# Predicted binding of antibody Fv mutants to a bacterial integron gene cassette protein

## Sequences and site

The target was a putative integron gene cassette protein from bacteria; the sequence used may be one domain of it.

Target sequence: MQNNDGIGLMNDTKWDELRIAMYEYPQTLMWRTKDIENGYISEWDAEWYYHFRPSLNSYKTIEWVEILIDDEQTKQEIIKILKKIHVPGEVEETIIRVYGYAKDKYVDYI

The binder was an antibody Fv, a paired VH and VL.

Starting design: VH: QVQLVQSGAEVKKPGSSVKVSCKASGGTSSKSVVSWVRQAPGQGLEWMGSIFPLSGSTNYAQKFQGRVTITADESTSTAYMELSSLRSEDTAVYYCARRQKEEGEHWGQGTLVTVSS VL: DIQMTQSPSSVSASVGDRVTITCRASQGILIFLNWYQQKPGKAPKLLIYAIDKLQSGVPSRFSGSGSGTDFTLTISSLQPEDFATYYCQQIYDEPTFGQGTKVEIK

Here is the predicted structure of the unmutated complex.
């Protein structure tokens, strides 16, 4: 049976740093989240200041955020930023996923 | 330059609804966000909600949750705000604002909505 | 909700004066603070975002500073066109505005 004992991997400071870095990045990057409690995956959004905030997407409920990146130069620049913040995640072809929780798997730092 | 033109002033009775439009012209980014802000006569500014038009993702102020609906039509570059169950405290100028990183923030001219018996 | 309290509520000043407006948040808001200018009968205009970043086209006499819960808008040399009401806004969480500060030219 599925258990929901996720191991928390992020804190509010790292989420805030991610939010600020994505907003300040010269290109507007889209994001979406998965909720740890009910598994809901949000629509894609581009608003990091007004829509990526503690009460709306509660930092505590974010299983992961996916950042849509389809350009290799942009991807490498974002990886460098995320390494500086020191976030747990995975890099895929067109997305980077940052994990708020580990659910029955190992998640390494980017 | 981006210009936002809102629909005209309206006079409404208590209990009814109003729908204000906000049309953008002058070339807008597909990644811009539209917000709605109101201002009662002689009062300050109050954020109501926003929409990301490309996906329809919305965010509403808790005060207006259940009474406000924000929508967008990408094909006409138009956003809409509908406020229901109107009462006299809803008398205000309603502004739309469109924001995108490289193009800045642009505001409509405002729409006066008067709610009176 | 995060409350934003501005002071003073109004100020009268002469052209050339340094004007300072403060804004206090009811909790820490990091960098998520904006300043707006609104002239009578007009829509608000964004002046400063992220505490101290000047919006394109805004004169350099405007500056922002602060951290945590205490923030300041400064007009280094007041001009006749700066007669307006100024609002701070936090966007760390559900956006809220301060009550406004009216700047009047003597």
């Amino acid at each position: 049976m599925q258990n929901n004992d996720g191991i928390g991997l992020m804190n509010d400071t790292k989420w805030d740093e991610l939010r600020i870095a994505m907003y300040e990045y010269p290109q507007t990057l889209m994001w979406r989240t998965k909720d740890i409690e009910n598994g809901y995956i949000s629509e894609w959004d581009a608003e990091w200041y007004y829509h990526f905030r503690p009460s709306l997407n509660s930092y505590k409920t974010i299983e992961w955020v996916e950042i849509l990146i389809d350009d290799e130069q942009t991807k490498q620049e974002i990886i460098k930023i995320l390494k500086k913040i020191h976030v747990p995640g995975e890099v895929e072809e067109t997305i980077i996923r940052v994990y708020g929780y580990a659910k029955d798997k190992y998640v390494d730092y980017i | 330059q981006v210009q936002l033109v809102q629909s005209g002033a309206e006079v409404k009775k208590p209990g009814s609804s109003v729908k204000v439009s906000c049309k953008a012209s002058g070339g807008t980014s597909s990644k811009s966000v539209v917000s709605w802000v109101r201002q009662a006569p002689g009062q300050g500014l109050e954020w109501m909600g926003s929409i990301f038009p490309l996906s329809g993702s919305t965010n509403y102020a808790q005060k207006f949750q259940g009474r406000v609906t924000i929508t967008a039509d990408e094909s006409t570059s138009t956003a809409y705000m509908e406020l229901s169950s109107l009462r006299s405290e809803d008398t205000a100028v309603y502004y739309c604002a469109r924001r995108q990183k490289e193009e800045g923030e642009h505001w409509g001219q405002g729409t006066l909505v008067t709610v009176s018996s | 909700d995060i409350q934003m309290t501005q002071s003073p509520s109004s100020v009268s000043a002469s052209v050339g004066d340094r004007v300072t407006i403060t804004c206090r948040a009811s909790q820490g808001i990091l960098i998520f603070l904006n300043w707006y200018q609104q002239k009578p009968g007009k829509a608000p205009k964004l002046l400063i975002y992220a505490i101290d970043k000047l919006q394109s086209g805004v004169p350099s006499r405007f500056s922002g500073s602060g951290s945590g819960t205490d923030f300041t808008l400064t007009i280094s040399s007041l001009q006749p066109e700066d007669f307006a009401t100024y609002y701070c806004q936090q966007i760390y969480d559900e956006p809220t505005f301060g009550q406004g500060t009216k700047v009047e030219i003597k």

All structures and all outcomes reported here were computed; no assay was run. Binder residues carry the prefix H: (heavy chain) or L: (light chain), and residues without a prefix belong to the target. Numbering is sequential along each chain, not an antibody scheme. Mutations were carried forward only where the text says so.

The site combined a helix (D16 to E24), the loop after it (Y25 to L29), the strand residue M30 and a long loop from E43 to R53. It was rich in aromatic residues (Y23, Y25, W44, Y49, Y50) and in acids (D16, E24, D45, E47). In the starting model, the heavy chain covered the two loops, while the light chain covered the helix and the stretch from Y49 to S55.

## CDR-H3, CDR-H2 and CDR-L3

The first mutant combined K to W at position H:101 with D to H at position L:93. The side chain of H:K101 hydrogen-bonded to the backbone of the target's Y23 and Y25; L:D93 formed a salt bridge with R53 and hydrogen bonds with S55. For binding to the target, the pair was predicted to be severely harmful. The docking shifted, and neither new residue kept a lasting contact. Loss of two charged side chains from polar surroundings is a likely cause, though the pair does not show which mattered more.

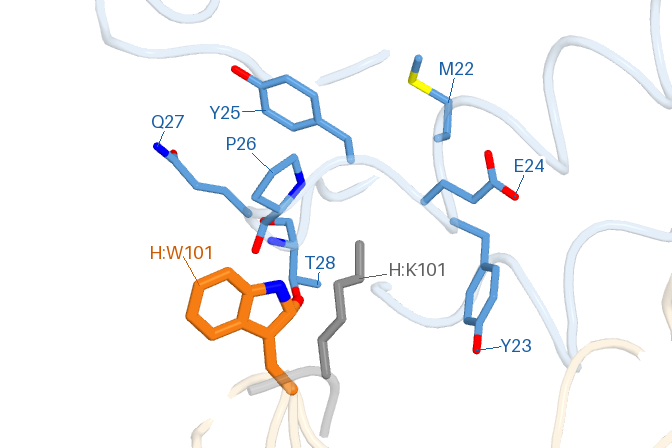
H:K101W beside target residues Y23, Y25 and P26, with the old side chain in gray, the new one in orange and the target's residues in blue. Here and below, any dashes link polar atoms that lie close in one sampled model; a bond that most other predictions lack is treated as absent in the text.

The next mutant carried F to Y at position H:52, where the phenylalanine packed against the target's M30, W44, D45 and A46. With this mutation, the binder's affinity for the target was predicted to hold steady, and the current lead was kept. The tyrosine packed on D45 alone, while L:N34 gained a hydrogen bond to Y49. Tyrosine keeps the aromatic ring, which may be why little changed.

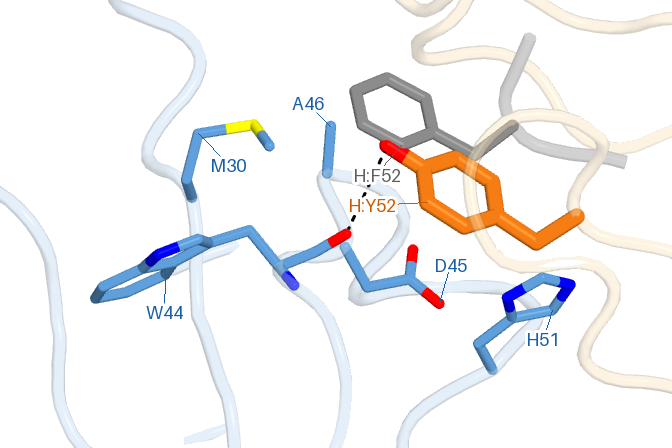
H:F52Y near target residues M30, W44, D45 and A46.

I to W at position L:91 came next. The isoleucine packed on the target's Y49 and Y50, and its backbone hydrogen-bonded to R19. The substitution was predicted to reduce affinity for the target drastically. The model gave no dependable placement for the mutant, so its contacts cannot be read. Tryptophan is much larger than isoleucine and may simply not have fitted.

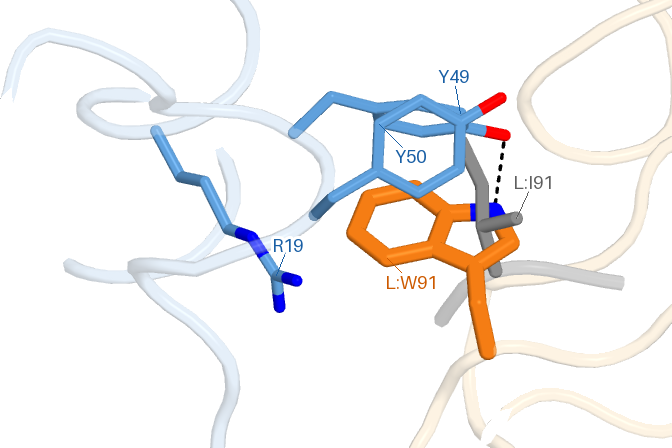
L:I91W with target residues R19, Y49 and Y50.

Another mutant joined K to V at position H:101 with A to V at position L:50. H:K101 still held the backbone of Y23 and Y25, whereas L:A50 only grazed Y49. Predicted binding by this mutant trailed that of the current lead by a wide margin. No reliable docking emerged. Valine cannot replace lysine's polar links, a plausible reason, although the light-chain mutation was not tested separately.

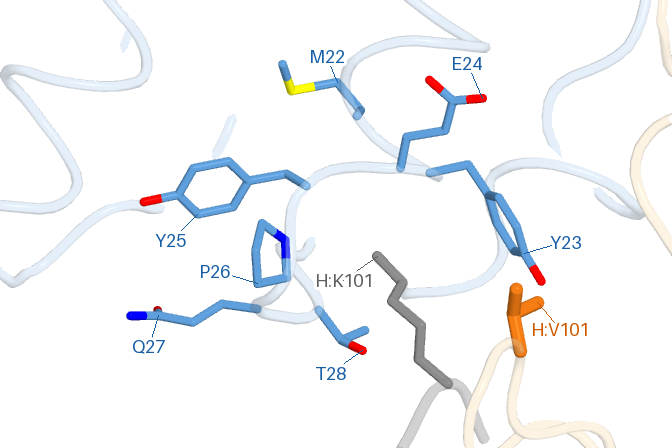
H:K101V, laid onto the earlier design's pose, near target residues Y23, Y25 and P26.

Two tryptophans were then placed in CDR-L3: Y to W at position L:92 and P to W at position L:95. L:Y92 hydrogen-bonded to D16 through its side chain and to R19 through its backbone, and packed on D16 and P54; L:P95 packed on Y50. Judged against the current lead, the mutant's predicted hold on the target was far looser. Its placement was again unreliable. Added bulk at two neighbouring contact points may have been too much, but the two effects cannot be separated.

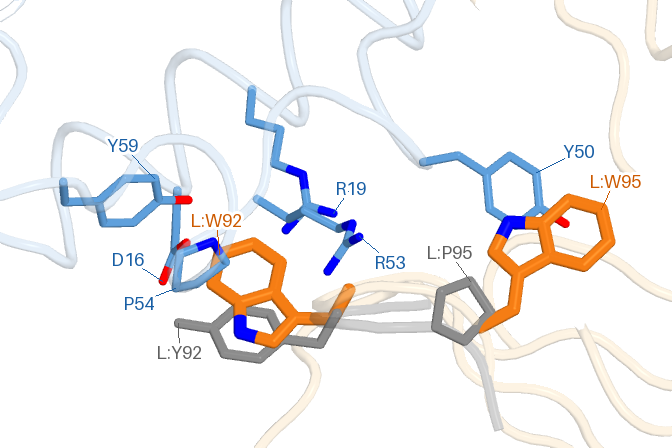
L:Y92W and L:P95W, laid onto the earlier design's pose, with target residues D16, R19, Y50 and P54.

## CDR-L1 and the tip of CDR-H2

F to W at position L:32 altered a residue that packed on the target's R19, I20 and Y49. Predicted call: worse. The tryptophan kept all three contacts and added packing and a hydrogen bond to D16, while H:F52 lost its packing on W44. The contact list therefore does not explain the result; the larger ring may have fitted less comfortably.

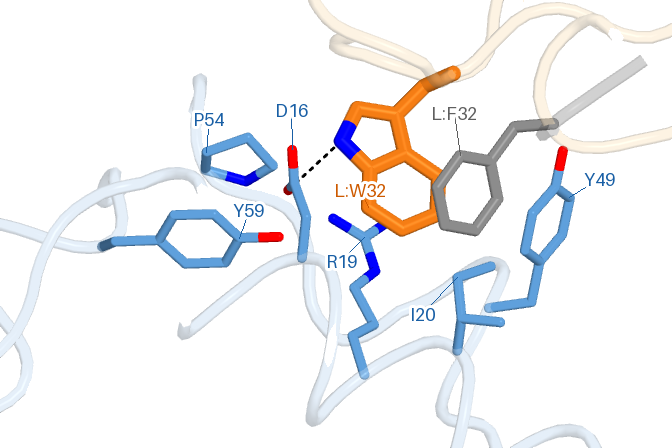
L:F32W among target residues D16, R19, I20 and Y49.

The following mutant paired F to Y at position L:32 with Y to F at position L:92. The phenylalanine had the packing just described, and L:Y92 had its links to D16, P54 and R19. For binding to the target, the combination was predicted to be harmful. L:Y32 kept its packing and gained a hydrogen bond to the backbone of I20. L:F92 kept the backbone bond to R19 but lost D16, and H:N59 lost its contacts with H51 and R53. Removing the tyrosine hydroxyl near D16 may have contributed, though neither mutation was isolated.

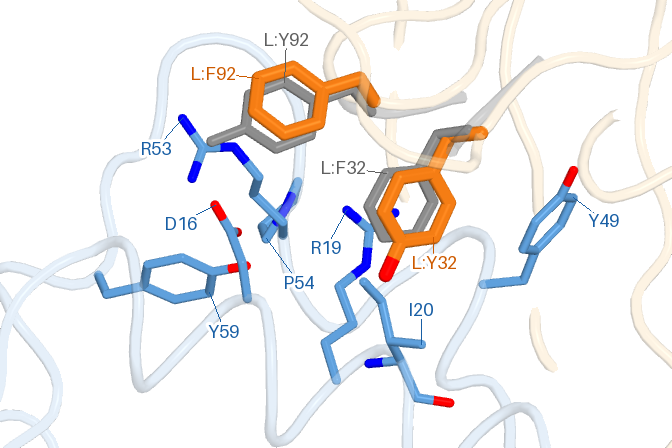
L:F32Y and L:Y92F near target residues D16, R19, I20, Y49 and R53.

S to G at position H:55 removed a side chain that hydrogen-bonded to the backbone of the target's W44. With this mutation, affinity for the target was predicted to stay about level, and the current lead remained. The glycine only brushed E43 and W44. The lost hydrogen bond probably contributed little to the prediction.

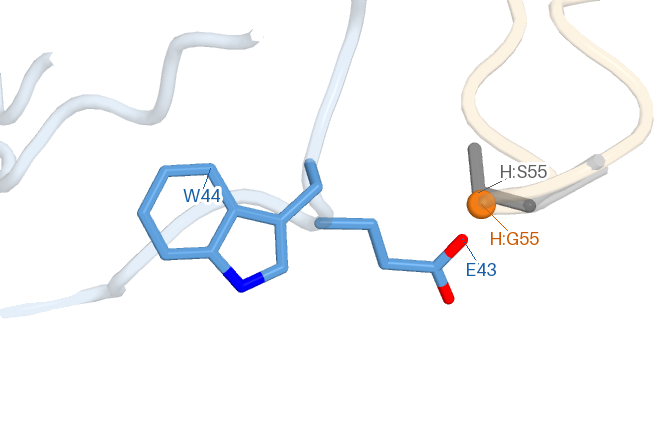
H:S55G beside target residues E43 and W44.

Position L:32 was changed again, this time from F to M, with the phenylalanine still packed on R19, I20 and Y49. The substitution was predicted to enhance affinity for the target, and L:M32 was carried into the current lead. Methionine packed on the same three residues. Elsewhere, H:W47 gained packing on Y50 and L:L30 gained packing on I20, while H:R99 lost its packing on Y50. A slimmer, flexible side chain may have suited this mixed surface better than a rigid ring.

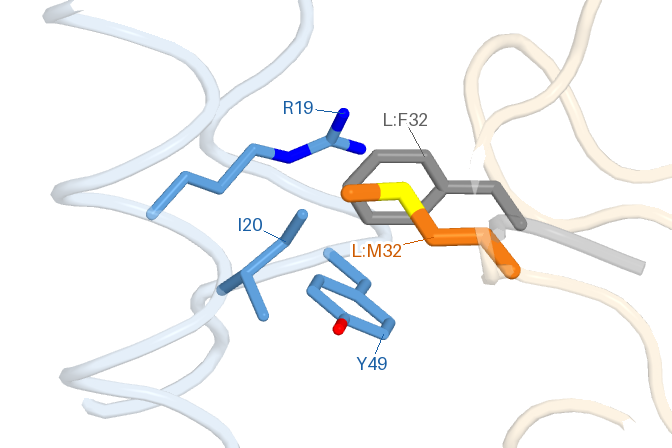
L:F32M with target residues R19, I20 and Y49.

## CDR-H1 and the base of CDR-H2

A double mutant carried S to M at position H:50 and I to S at position H:51. H:S50 hydrogen-bonded to the target's H51 through both its backbone and its side chain; H:I51 only skimmed that residue. Predicted binding by the mutant fell far behind that of the current lead. The docking moved, neither new residue held a lasting contact, and H:K31 and H:V33 lost theirs with T28 and E47. Methionine is larger than serine and cannot make its side-chain hydrogen bond, a possible cause that the pairing leaves unproven.

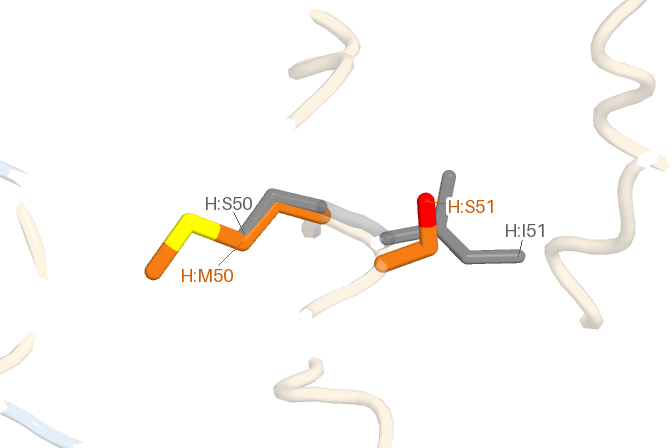
H:S50M and H:I51S, with the old binder laid onto the new pose and no target residue close enough to be drawn.

K to R at position H:31 was combined with N to K at position H:59. The side chain of H:K31 hydrogen-bonded to the backbone of T28 and packed on that residue; H:N59 packed on H51 and hydrogen-bonded to R53. Judged against the current lead, the mutant's predicted hold on the target was firmer, and both mutations were carried forward. H:R31 kept its T28 contacts, added packing on M30 and formed a salt bridge with D70. H:K59 kept H51 but lost R53. The new charge pairing with D70 is a plausible source of the gain, though the credit cannot be assigned to one mutation.

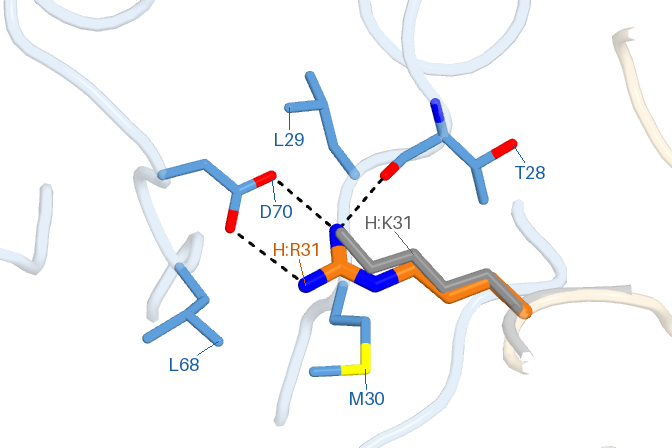
H:K31R near target residues T28, M30 and D70.

## CDR-H3 position 99 and the aromatic contact at H:52

R to L at position H:99 replaced a residue that formed a salt bridge with the target's E47. Predicted call: worse. The leucine packed on Y50 instead, H:E102 gained a hydrogen bond to T28, and H:S50 lost its backbone hydrogen bond to H51. Giving up a positive charge beside an acid probably cost more than the new packing returned.

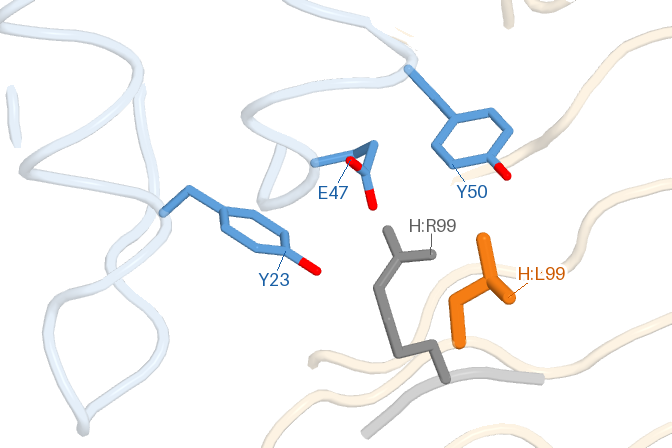
H:R99L with target residues Y23, E47 and Y50.

The next pair was F to D at position H:52 and M to Y at position L:32. H:F52 packed on M30, W44, D45 and A46, and L:M32 on R19, I20 and Y49. For binding to the target, the pair was predicted to be severely harmful. No trustworthy docking was obtained. An acid near D45 would be expected to suffer repulsion, but the tyrosine may also have played a part.

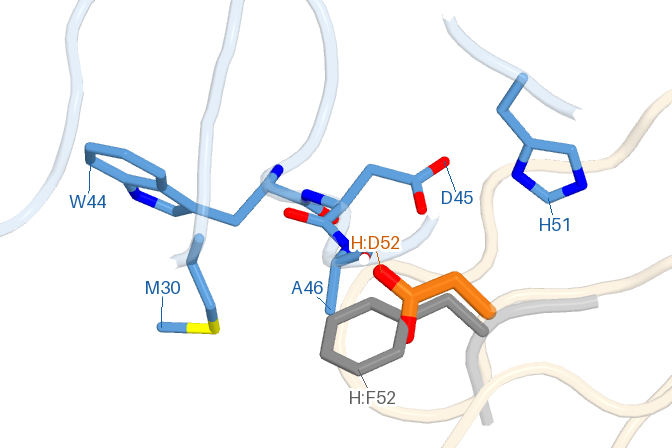
H:F52D, laid onto the earlier design's pose, near target residues M30, W44, D45 and A46.

R to L at position H:99 was tried again, now with I to L at position L:31. The arginine still paired with E47, and L:I31 packed on I20. With both mutations, affinity for the target was predicted to fall sharply. The model again settled on no clear placement. Loss of the arginine's charge may have contributed; the share due to L:31 is unknown.

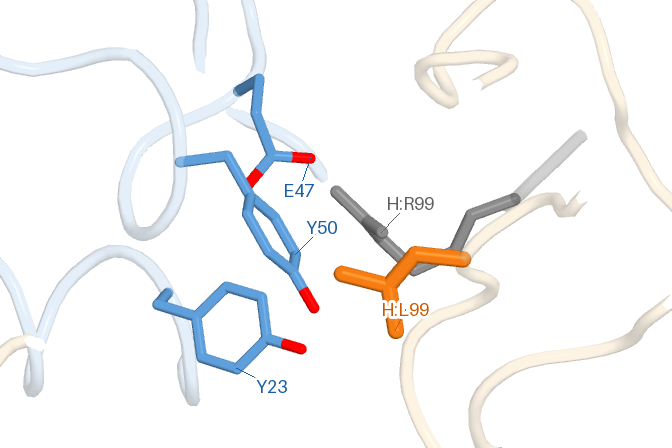
H:R99L beside target residues Y23, E47 and Y50.

F to E at position H:52 tested an acid there alone, replacing the same aromatic packing on M30, W44, D45 and A46. The substitution was predicted to reduce affinity for the target drastically. The docking shifted, H:E52 sat close to D45, and H:R31 lost its contacts with T28 and M30. Repulsion between the two negative charges is the likely reason.

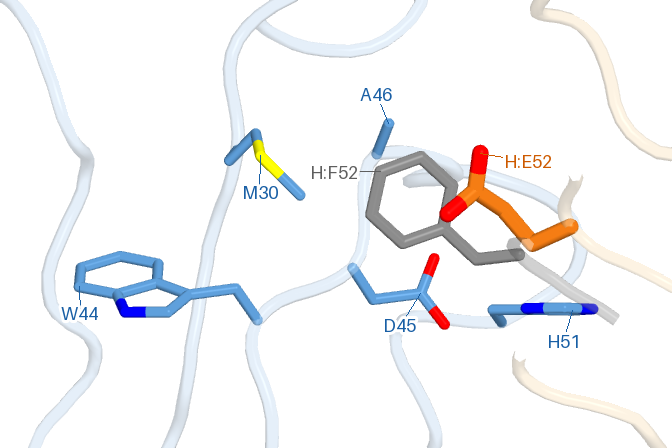
H:F52E with target residues M30, W44, D45 and A46.

## The outer edge of CDR-H3, CDR-L2 and CDR-H1

One mutant combined E to K at position H:102 with Q to E at position L:55. Neither original residue had a lasting contact with the target. Predicted binding by the mutant surpassed that of the current lead, and both mutations were carried forward. The new residues made no lasting contact either. Elsewhere, H:S35 gained a hydrogen bond to Y50 and H:L54 packed on M30, while the salt bridge between H:R99 and E47 disappeared. The contacts do not explain the gain; a lysine facing an acid-rich surface might help at longer range.

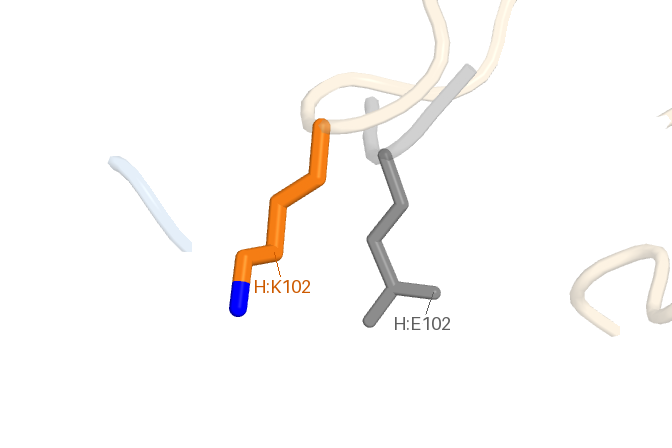
H:E102K, with no target residue close enough to be drawn.

V to I at position H:33 was then paired with R to L at position H:99. H:V33 packed on E47, and H:R99 now only grazed Y23. Judged against the current lead, the mutant's predicted hold on the target was much looser. H:I33 packed on E47, Y50 and H51, and H:L99 on Y50, but the docking shifted and H:R31 lost its salt bridge with D70. The extra greasy contact evidently did not compensate in the model, and the pair hides which mutation did more.

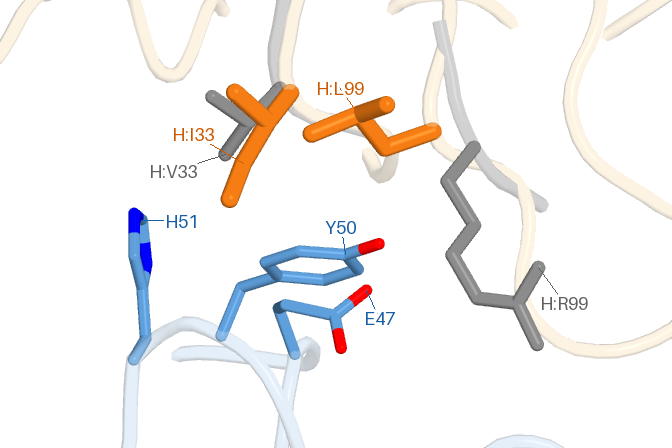
H:V33I and H:R99L, with the old binder laid onto the new pose, near target residues E47, Y50 and H51.

A further mutant carried R to K at position H:31 and M to F at position L:32. H:R31 held T28, M30 and D70; L:M32 packed on R19, I20 and Y49. Predicted call: worse, so the current lead stood. H:K31 kept T28 and M30 but not the salt bridge with D70, and L:F32 kept all its packing. L:K53 also lost a salt bridge with E24. The missing charge pairings offer a plausible reason, with the two mutations unseparated.

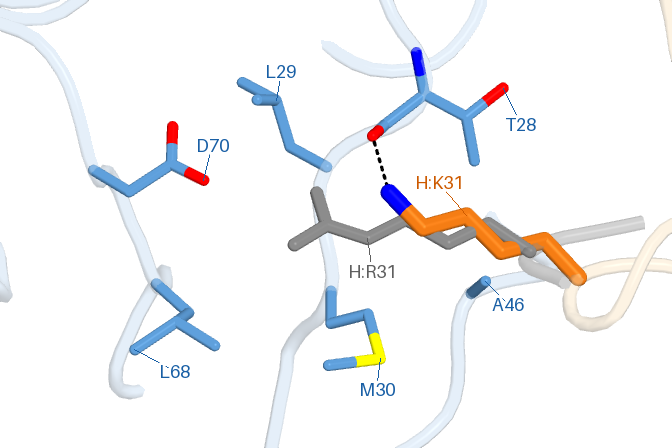
H:R31K with target residues T28, M30 and D70.

The best design overall was therefore the lead carrying H:K31R, H:N59K, H:E102K, L:F32M and L:Q55E. It was predicted to bind far better than the starting design.

Final design: VH: QVQLVQSGAEVKKPGSSVKVSCKASGGTSSRSVVSWVRQAPGQGLEWMGSIFPLSGSTKYAQKFQGRVTITADESTSTAYMELSSLRSEDTAVYYCARRQKKEGEHWGQGTLVTVSS VL: DIQMTQSPSSVSASVGDRVTITCRASQGILIMLNWYQQKPGKAPKLLIYAIDKLESGVPSRFSGSGSGTDFTLTISSLQPEDFATYYCQQIYDEPTFGQGTKVEIK

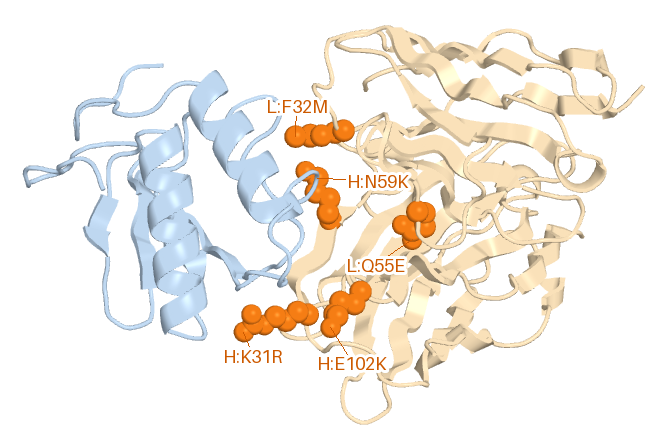
The whole final complex, with the target in pale blue, the binder in pale orange and the side chains that differ from the start as orange spheres.

## What this target wants from a binder

The predictions favored an aromatic residue at H:52, against M30, W44, D45 and A46. Phenylalanine and tyrosine performed alike, while glutamate alone was strongly disfavored, as was aspartate in a pair. Acids are best kept away from D45.

Positive charge was favored along the heavy-chain loops. Arginine at H:31 could reach both T28 and D70, and lysine at H:101 could hold the backbone of Y23 and Y25, though both positions were tested only in pairs. Arginine was preferred to leucine at H:99, yet its salt bridge with E47 was not essential, since a better-ranked design lacked it.

On the light chain, L:32 favored methionine over phenylalanine, and phenylalanine over tryptophan, against R19, I20 and Y49. L:91 called for a side chain smaller than tryptophan. Keeping the original residues at L:92, L:93 and L:95 is the cautious choice, because every change there ranked lower, always in company.

H:55 tolerated glycine. The separate contributions of H:59, H:102 and L:55 remain unresolved. Overall, the predictions favored basic side chains near the target's acids and well-fitted packing on its aromatic patches, and they warned against added acids near D45 and oversized rings in the light-chain contacts.